# Fitting a Nanobody to Ribonuclease P Protein Component 2

The target is ribonuclease P protein component 2 from Candidatus Bathyarchaeota archaeon.

Target sequence: MCDKEGGGLPRRVRRRYIAVKIDSNQAIKKEEVFYAIWDSILKMFGEYGASQTDLRLIDYDSENRQAILRCSHDALPLVKASIPCVTRIGGGAAAIHIQLVSGTLNSLRRKLTKQTKKSNSAMPR

Starting nanobody, numbered sequentially along the chain: QLQLVESGGGLVQAGGSMRLSCAASRNPNLVFAGWHRQAPGKQRELVAKILSGKIDYADSVKGRFTISRDNTKNTVYLQMNSLKVEDTAVYYCAAVPEDDQRMYWGQGTQVTVSS

The predicted pose of the binder on its target:
Amino acid sequence: MCDKEGGGLPRRVRRRYIAVKIDSNQAIKKEEVFYAIWDSILKMFGEYGASQTDLRLIDYDSENRQAILRCSHDALPLVKASIPCVTRIGGGAAAIHIQLVSGTLNSLRRKLTKQTKKSNSAMPR
Amino acid sequence: QLQLVESGGGLVQAGGSMRLSCAASRNPNLVFAGWHRQAPGKQRELVAKILSGKIDYADSVKGRFTISRDNTKNTVYLQMNSLKVEDTAVYYCAAVPEDDQRMYWGQGTQVTVSS
């Protein structure tokens, strides 16, 4: 059953935050990451599926090759299925690995900081 | 917000040429500009893109199609030569402005290639 079946007031769209690591031998720009993921979703699930994701790139740390994405809760399975299908970014071979998923940005960032506390990881601006 | 309006589509005979235009409602720096197409019963597919200054084409159109941008006119073009019946589709302009990290789409323009 769809969680959206409520008989009362419309619910706010729930958001999910996905931290990913980009594995590539080339410098990768944030817009290249965004397009690669968006294009993978389009190829796997079509325009309707892609439009339902409300996909956004929230943060990108080019030095640590990490990005934070946001999508709608209902589209999380589509986005999670599409990310491993990326094999090229900016014309070069690449892979994108899901690190963490969270319901809030603050929780995600806290978990990322704990995982990388002994490294040179820095929060994006 | 960004609005994109395609023009230049229509009917053309196989072997012919056509130029599509995509006018943007404002002149932001675009980190992505591209053309996708969707034939009846098929999924929308990339035709050509400019991403971070690099141009790429789908294999099926390489050597026949050319994407370009005129920043003074805030317009993206697709020059289509040696058209084939299989190029028949609705062509969509897409763009991502630097100041807004979202994909924007036009409403599409029909290209029909007759044999």

All structures and binding outcomes here are computed, and none has been tested by experiment.

## CDR loops against the target's helix

How does predicted affinity change with V96Y and M103N in the binder's CDR3? It falls sharply from that of the starting design, our template. Binder Val96 only grazes target Phe34, while binder Met103 lies against target Tyr35 and Trp38. The variant cannot be placed reliably on the target. A short, polar asparagine probably covers those rings poorly, but the bulky tyrosine could also be responsible.

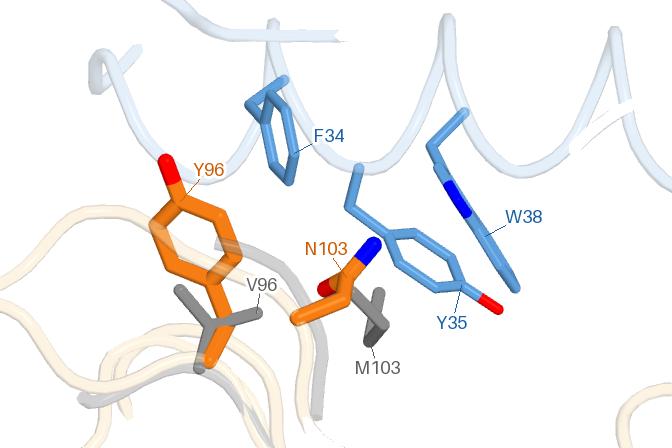
V96Y and M103N laid onto the template's pose near target Phe34, Tyr35 and Trp38, with old side chains gray, new ones orange and target residues blue. In every panel, a dashed line is a polar contact in that particular model; the discussion ignores those that don't recur across predictions.

Would S52V with R102K bind better or worse than the template? Much worse, the prediction says. Binder Ser52, in CDR2, hydrogen-bonds to target Glu31, which valine's side chain cannot do. In CDR3, binder Arg102 sits near the like-charged target Arg56, and lysine keeps that charge. There is no dependable pose, and the two effects cannot be separated.

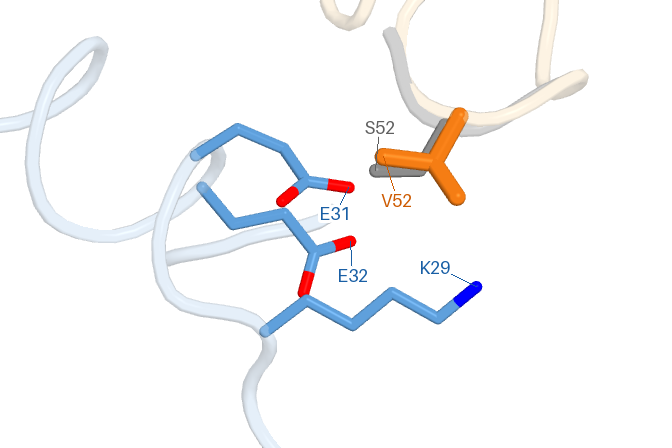
S52V laid onto the template's pose near target Lys29, Glu31 and Glu32.

What happens to binding with L51F and S52D? It is predicted to go down. Binder Leu51 nestles against target Glu31, Glu32 and Tyr35. Phenylalanine may crowd that spot, and aspartate at 52 would bring negative charge toward the glutamates. Both are inferences, since the variant's placement is uncertain.

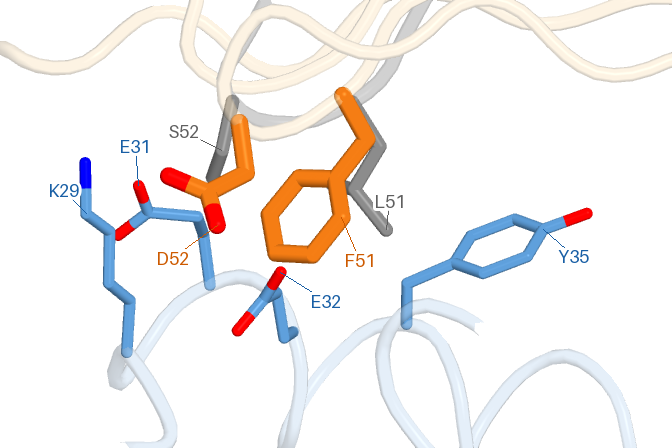
L51F and S52D laid onto the template's pose near target Lys29, Glu31, Glu32 and Tyr35.

Consider F32Y, in CDR1. Does it raise, lower or preserve binding? It lowers predicted binding greatly. Binder Phe32 rests on target Tyr35, and adding just a hydroxyl leaves no convincing pose. Perhaps that group finds neither room nor a hydrogen-bond partner.

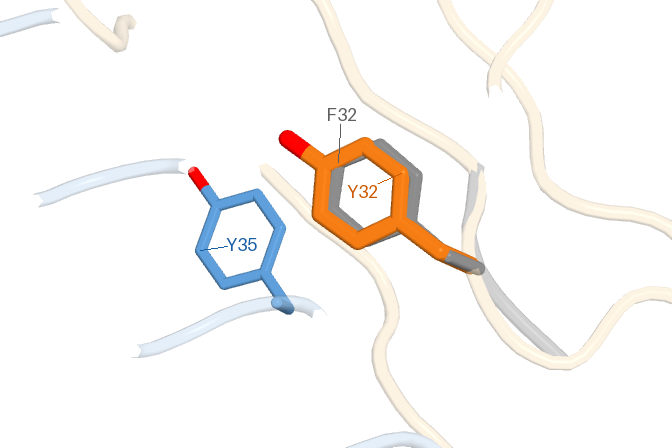
F32Y laid onto the template's pose beside target Tyr35.

Is binding preserved with V31Y and F32R? No, it is predicted to be much reduced. Binder Val31 touches target Glu31, next to the ring contact made by binder Phe32. The pair enlarges one side chain and trades the other's ring for a charge. Either could spoil the fit, and no reliable pose emerges.

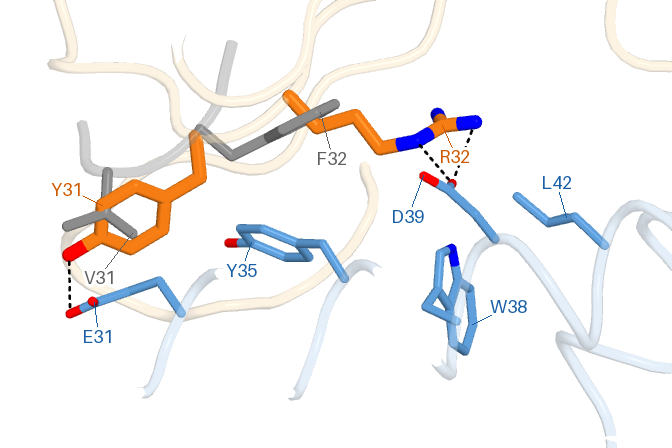
V31Y and F32R with target Glu31, Tyr35, Trp38, Asp39 and Leu42.

## CDR3 and its neighbors

Is V96I a stronger binder than the template? Yes, far stronger by prediction. Where the binder's valine only brushes target Phe34, isoleucine sits against the ring, its extra carbon plausibly filling a hydrophobic gap. Contacts appear elsewhere too: binder His36, in the framework, meets target Trp38, and binder Gln101 touches target Lys30 and makes a backbone-to-backbone hydrogen bond with target Leu57. This variant becomes the template.

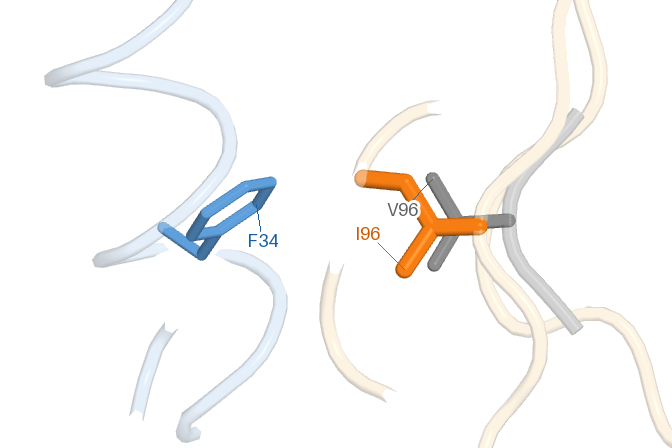
V96I beside target Phe34.

How does predicted affinity respond to E98D? It holds about steady. Binder Glu98 hardly reaches target Lys30, and the same goes for the shorter aspartate. The charge is unchanged and little contact is at stake. The template keeps Glu98.

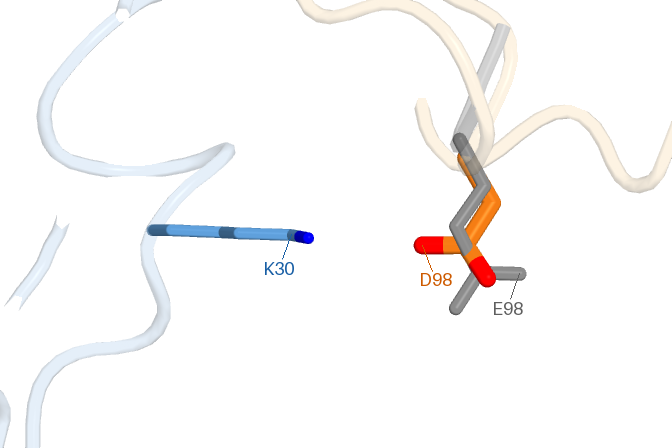
E98D beside target Lys30.

Would R102N bind better or worse? Far worse, as modelled. In this template, binder Arg102 forms a salt bridge with target Asp54 and lies along target Arg56 despite their like charges. Short, neutral asparagine loses the bridge and scarcely reaches Arg56. The binder also loses Asp100's salt bridge to that arginine, Gln101's backbone bond and His36's contact with target Trp38, suggesting that Arg102 helps seat the whole loop.

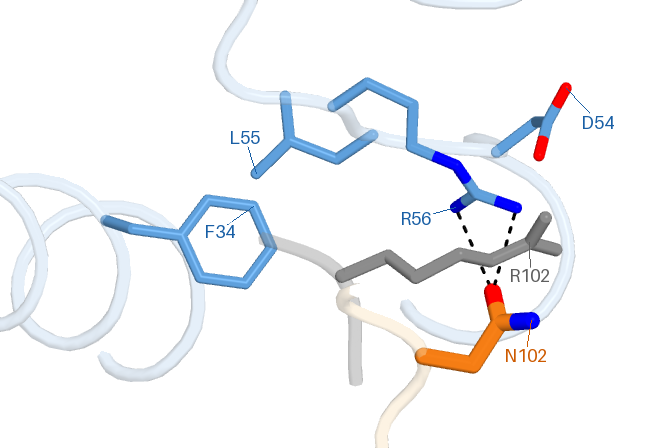
R102N with target Phe34, Asp54, Leu55 and Arg56.

What becomes of binding with F32M and M103G? It is expected to drop. Binder Met32 still meets target Tyr35, but binder Gly103 gives up methionine's hold on target Tyr35 and Trp38, only skimming the aromatic patch. Binder His36 shifts from Trp38 to Tyr35, gaining a hydrogen bond, and binder Ala94 reaches Trp38. These gains apparently fall short, as the binder also loses Ser52's hydrogen bond and Asp100's salt bridge.

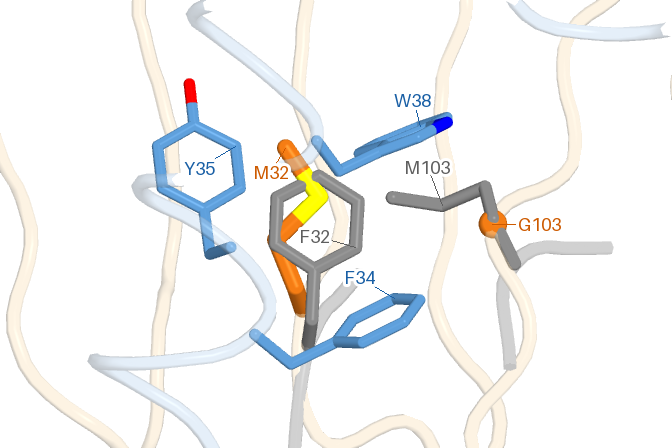
F32M and M103G with target Phe34, Tyr35 and Trp38.

Consider Q101K with R102Y. Does the pair raise, lower or preserve binding? It lowers it, and the computed loss is large. Binder Lys101 still touches target Lys30 and Leu57, but loses the backbone bond and sets one positive charge beside another. Binder Tyr102 contacts target Asp54 and Arg56 without arginine's salt bridge, and binder His36 and Trp105 both leave target Trp38. Either change of charge could matter, and this step does not separate them.

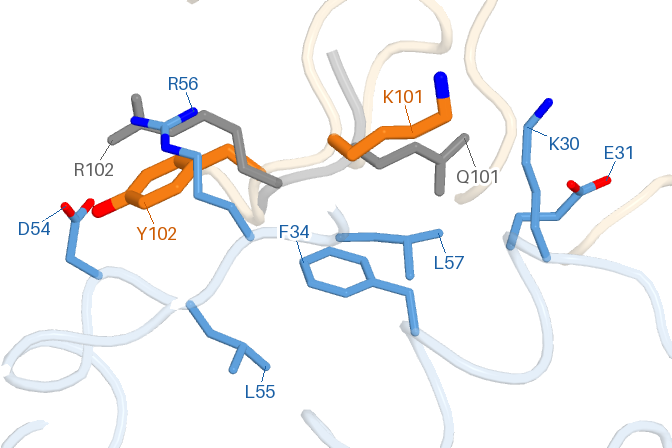
Q101K and R102Y with target Lys30, Phe34, Asp54, Arg56 and Leu57.

## Around target Glu31 and Arg56

Is binding preserved with S52M? No, it is predicted to fall steeply. Methionine lacks the hydroxyl that suits binder Ser52 to target Glu31, and it needs much more room. The variant has no trustworthy pose, so contacts cannot confirm either explanation.

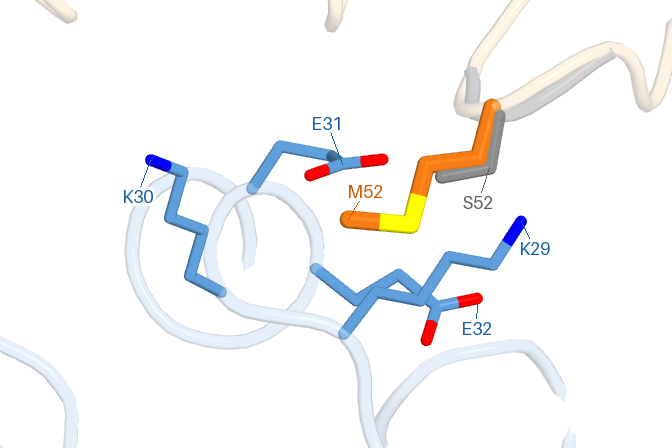
S52M laid onto the template's pose near target Lys29, Lys30, Glu31 and Glu32.

Do V31Y and D100W make a stronger binder? No, a much weaker one is predicted. Binder Tyr31 keeps valine's contact with target Glu31, which binder Ser52 now leans on too. Binder Trp100, however, surrenders the salt bridge to target Arg56 and finds no lasting partner. Binder Gln101 loses its backbone bond and its contact with target Lys30, and binder His36 leaves target Trp38. The losses cluster in CDR3, though neither replacement is tested alone.

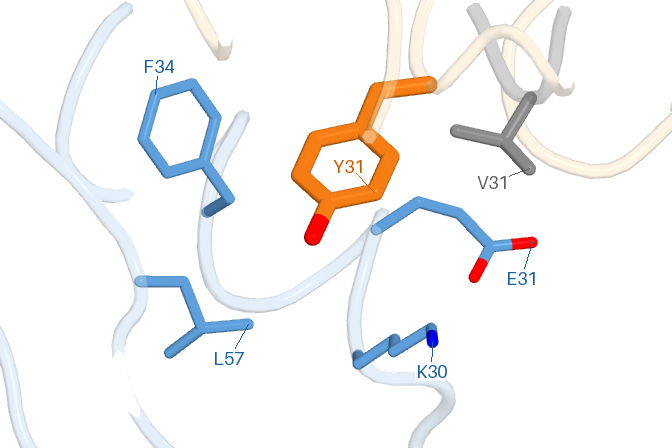
V31Y with target Lys30, Glu31, Phe34 and Leu57.

How does predicted affinity move with F32N and R102E? It falls. Binder Asn32 touches target Glu31 instead of Tyr35, and binder Val31 lets go of that glutamate. Binder Glu102 gains a salt bridge to target Arg56, but now faces a like charge in target Asp54, arginine's former partner. New CDR3 contacts with target Lys30, Phe34 and Tyr35 seemingly do not make up the difference, and either replacement may be at fault.

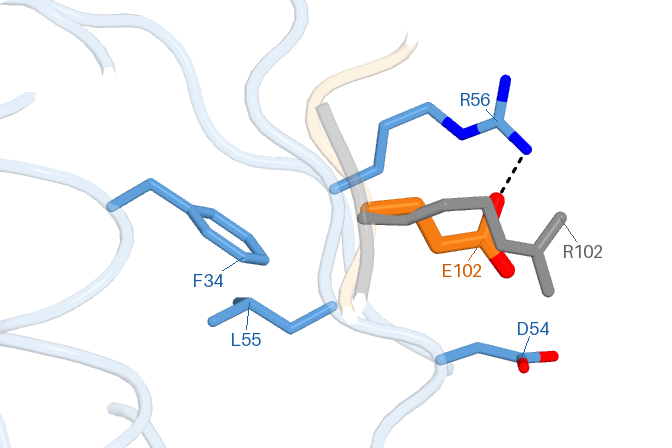
R102E with target Phe34, Asp54, Leu55 and Arg56.

Would L51R bind better or worse than the template? Far worse, by prediction. A positive charge might seem suited to target Glu31 and Glu32, but binder Leu51 also lies against target Tyr35. The spot may need leucine's compact, nonpolar shape, although the variant's pose is too uncertain to show this.

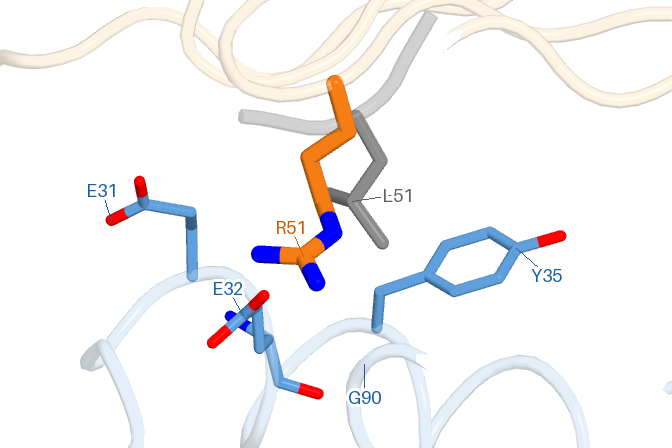
L51R laid onto the template's pose near target Glu31, Glu32, Tyr35 and Gly90.

What happens to binding with S52Q? It is expected to drop sharply, and the variant has no well-defined placement. Glutamine can donate hydrogen bonds, so polarity alone appears insufficient. Taken with the valine, aspartate and methionine variants, this suggests that binder Ser52 suits target Glu31 by being both small and a donor.

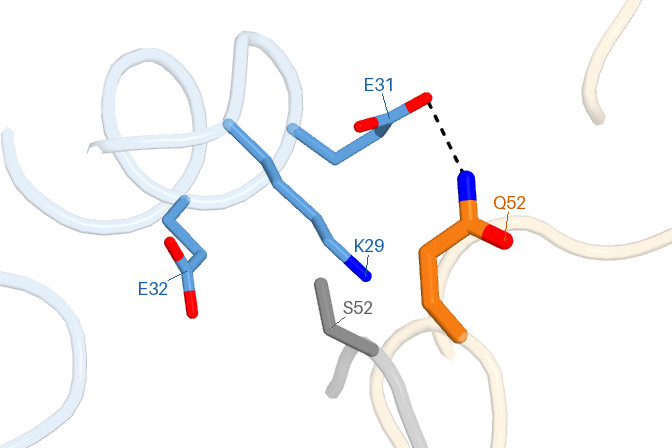
S52Q with target Lys29, Glu31 and Glu32.

Consider E98D with Q101I. Does the pair raise, lower or preserve binding? It raises predicted binding greatly. Binder Ile101 keeps glutamine's contacts with target Lys30 and Leu57, including the backbone bond, and adds a nonpolar contact with target Phe34, which binder Met103 now reaches too. Binder Asp98 forms a backbone hydrogen bond with target Lys30. Since E98D alone makes little difference, the gain probably depends on the isoleucine, though the two may cooperate. Both are carried forward.

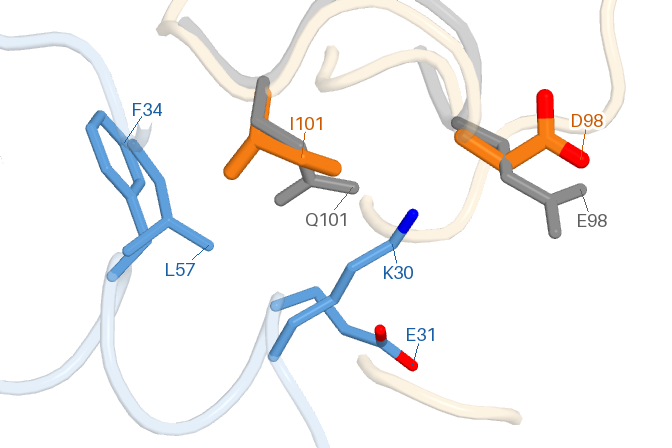
E98D and Q101I with target Lys30, Glu31, Phe34 and Leu57.

## The whole interface

The best design overall carries V96I, E98D and Q101I. It is predicted to bind far better than the starting nanobody, with a confidently modelled interface.

Final sequence: QLQLVESGGGLVQAGGSMRLSCAASRNPNLVFAGWHRQAPGKQRELVAKILSGKIDYADSVKGRFTISRDNTKNTVYLQMNSLKVEDTAVYYCAAIPDDDIRMYWGQGTQVTVSS

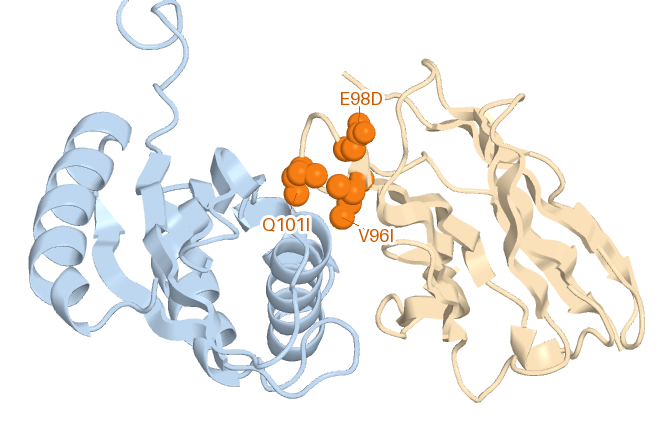
The final complex, with the target pale blue, the binder pale orange and the side chains that differ from the start as orange spheres.

So what does this target want? The predictions favor nonpolar cover for the aromatic face of its helix. Binder Ile96 and Ile101 meet target Phe34, binder Phe32 and Leu51 meet target Tyr35, binder His36 and Trp105 meet target Trp38, and binder Met103 spans all three rings.

Around that patch, they favor matched polar partners: a small hydrogen-bond donor at binder position 52 for target Glu31, an aspartate at 100 for target Arg56, an arginine at 102 for target Asp54, and a CDR3 backbone placed to bond with target Leu57.

They disfavor larger side chains at binder position 52, arginine at 51, an added hydroxyl at 32 and the loss of arginine at 102. Tyrosine at 31 or 96, tryptophan at 100, lysine at 101 and smaller residues at 103 also look unfavorable, though each is seen only alongside another replacement.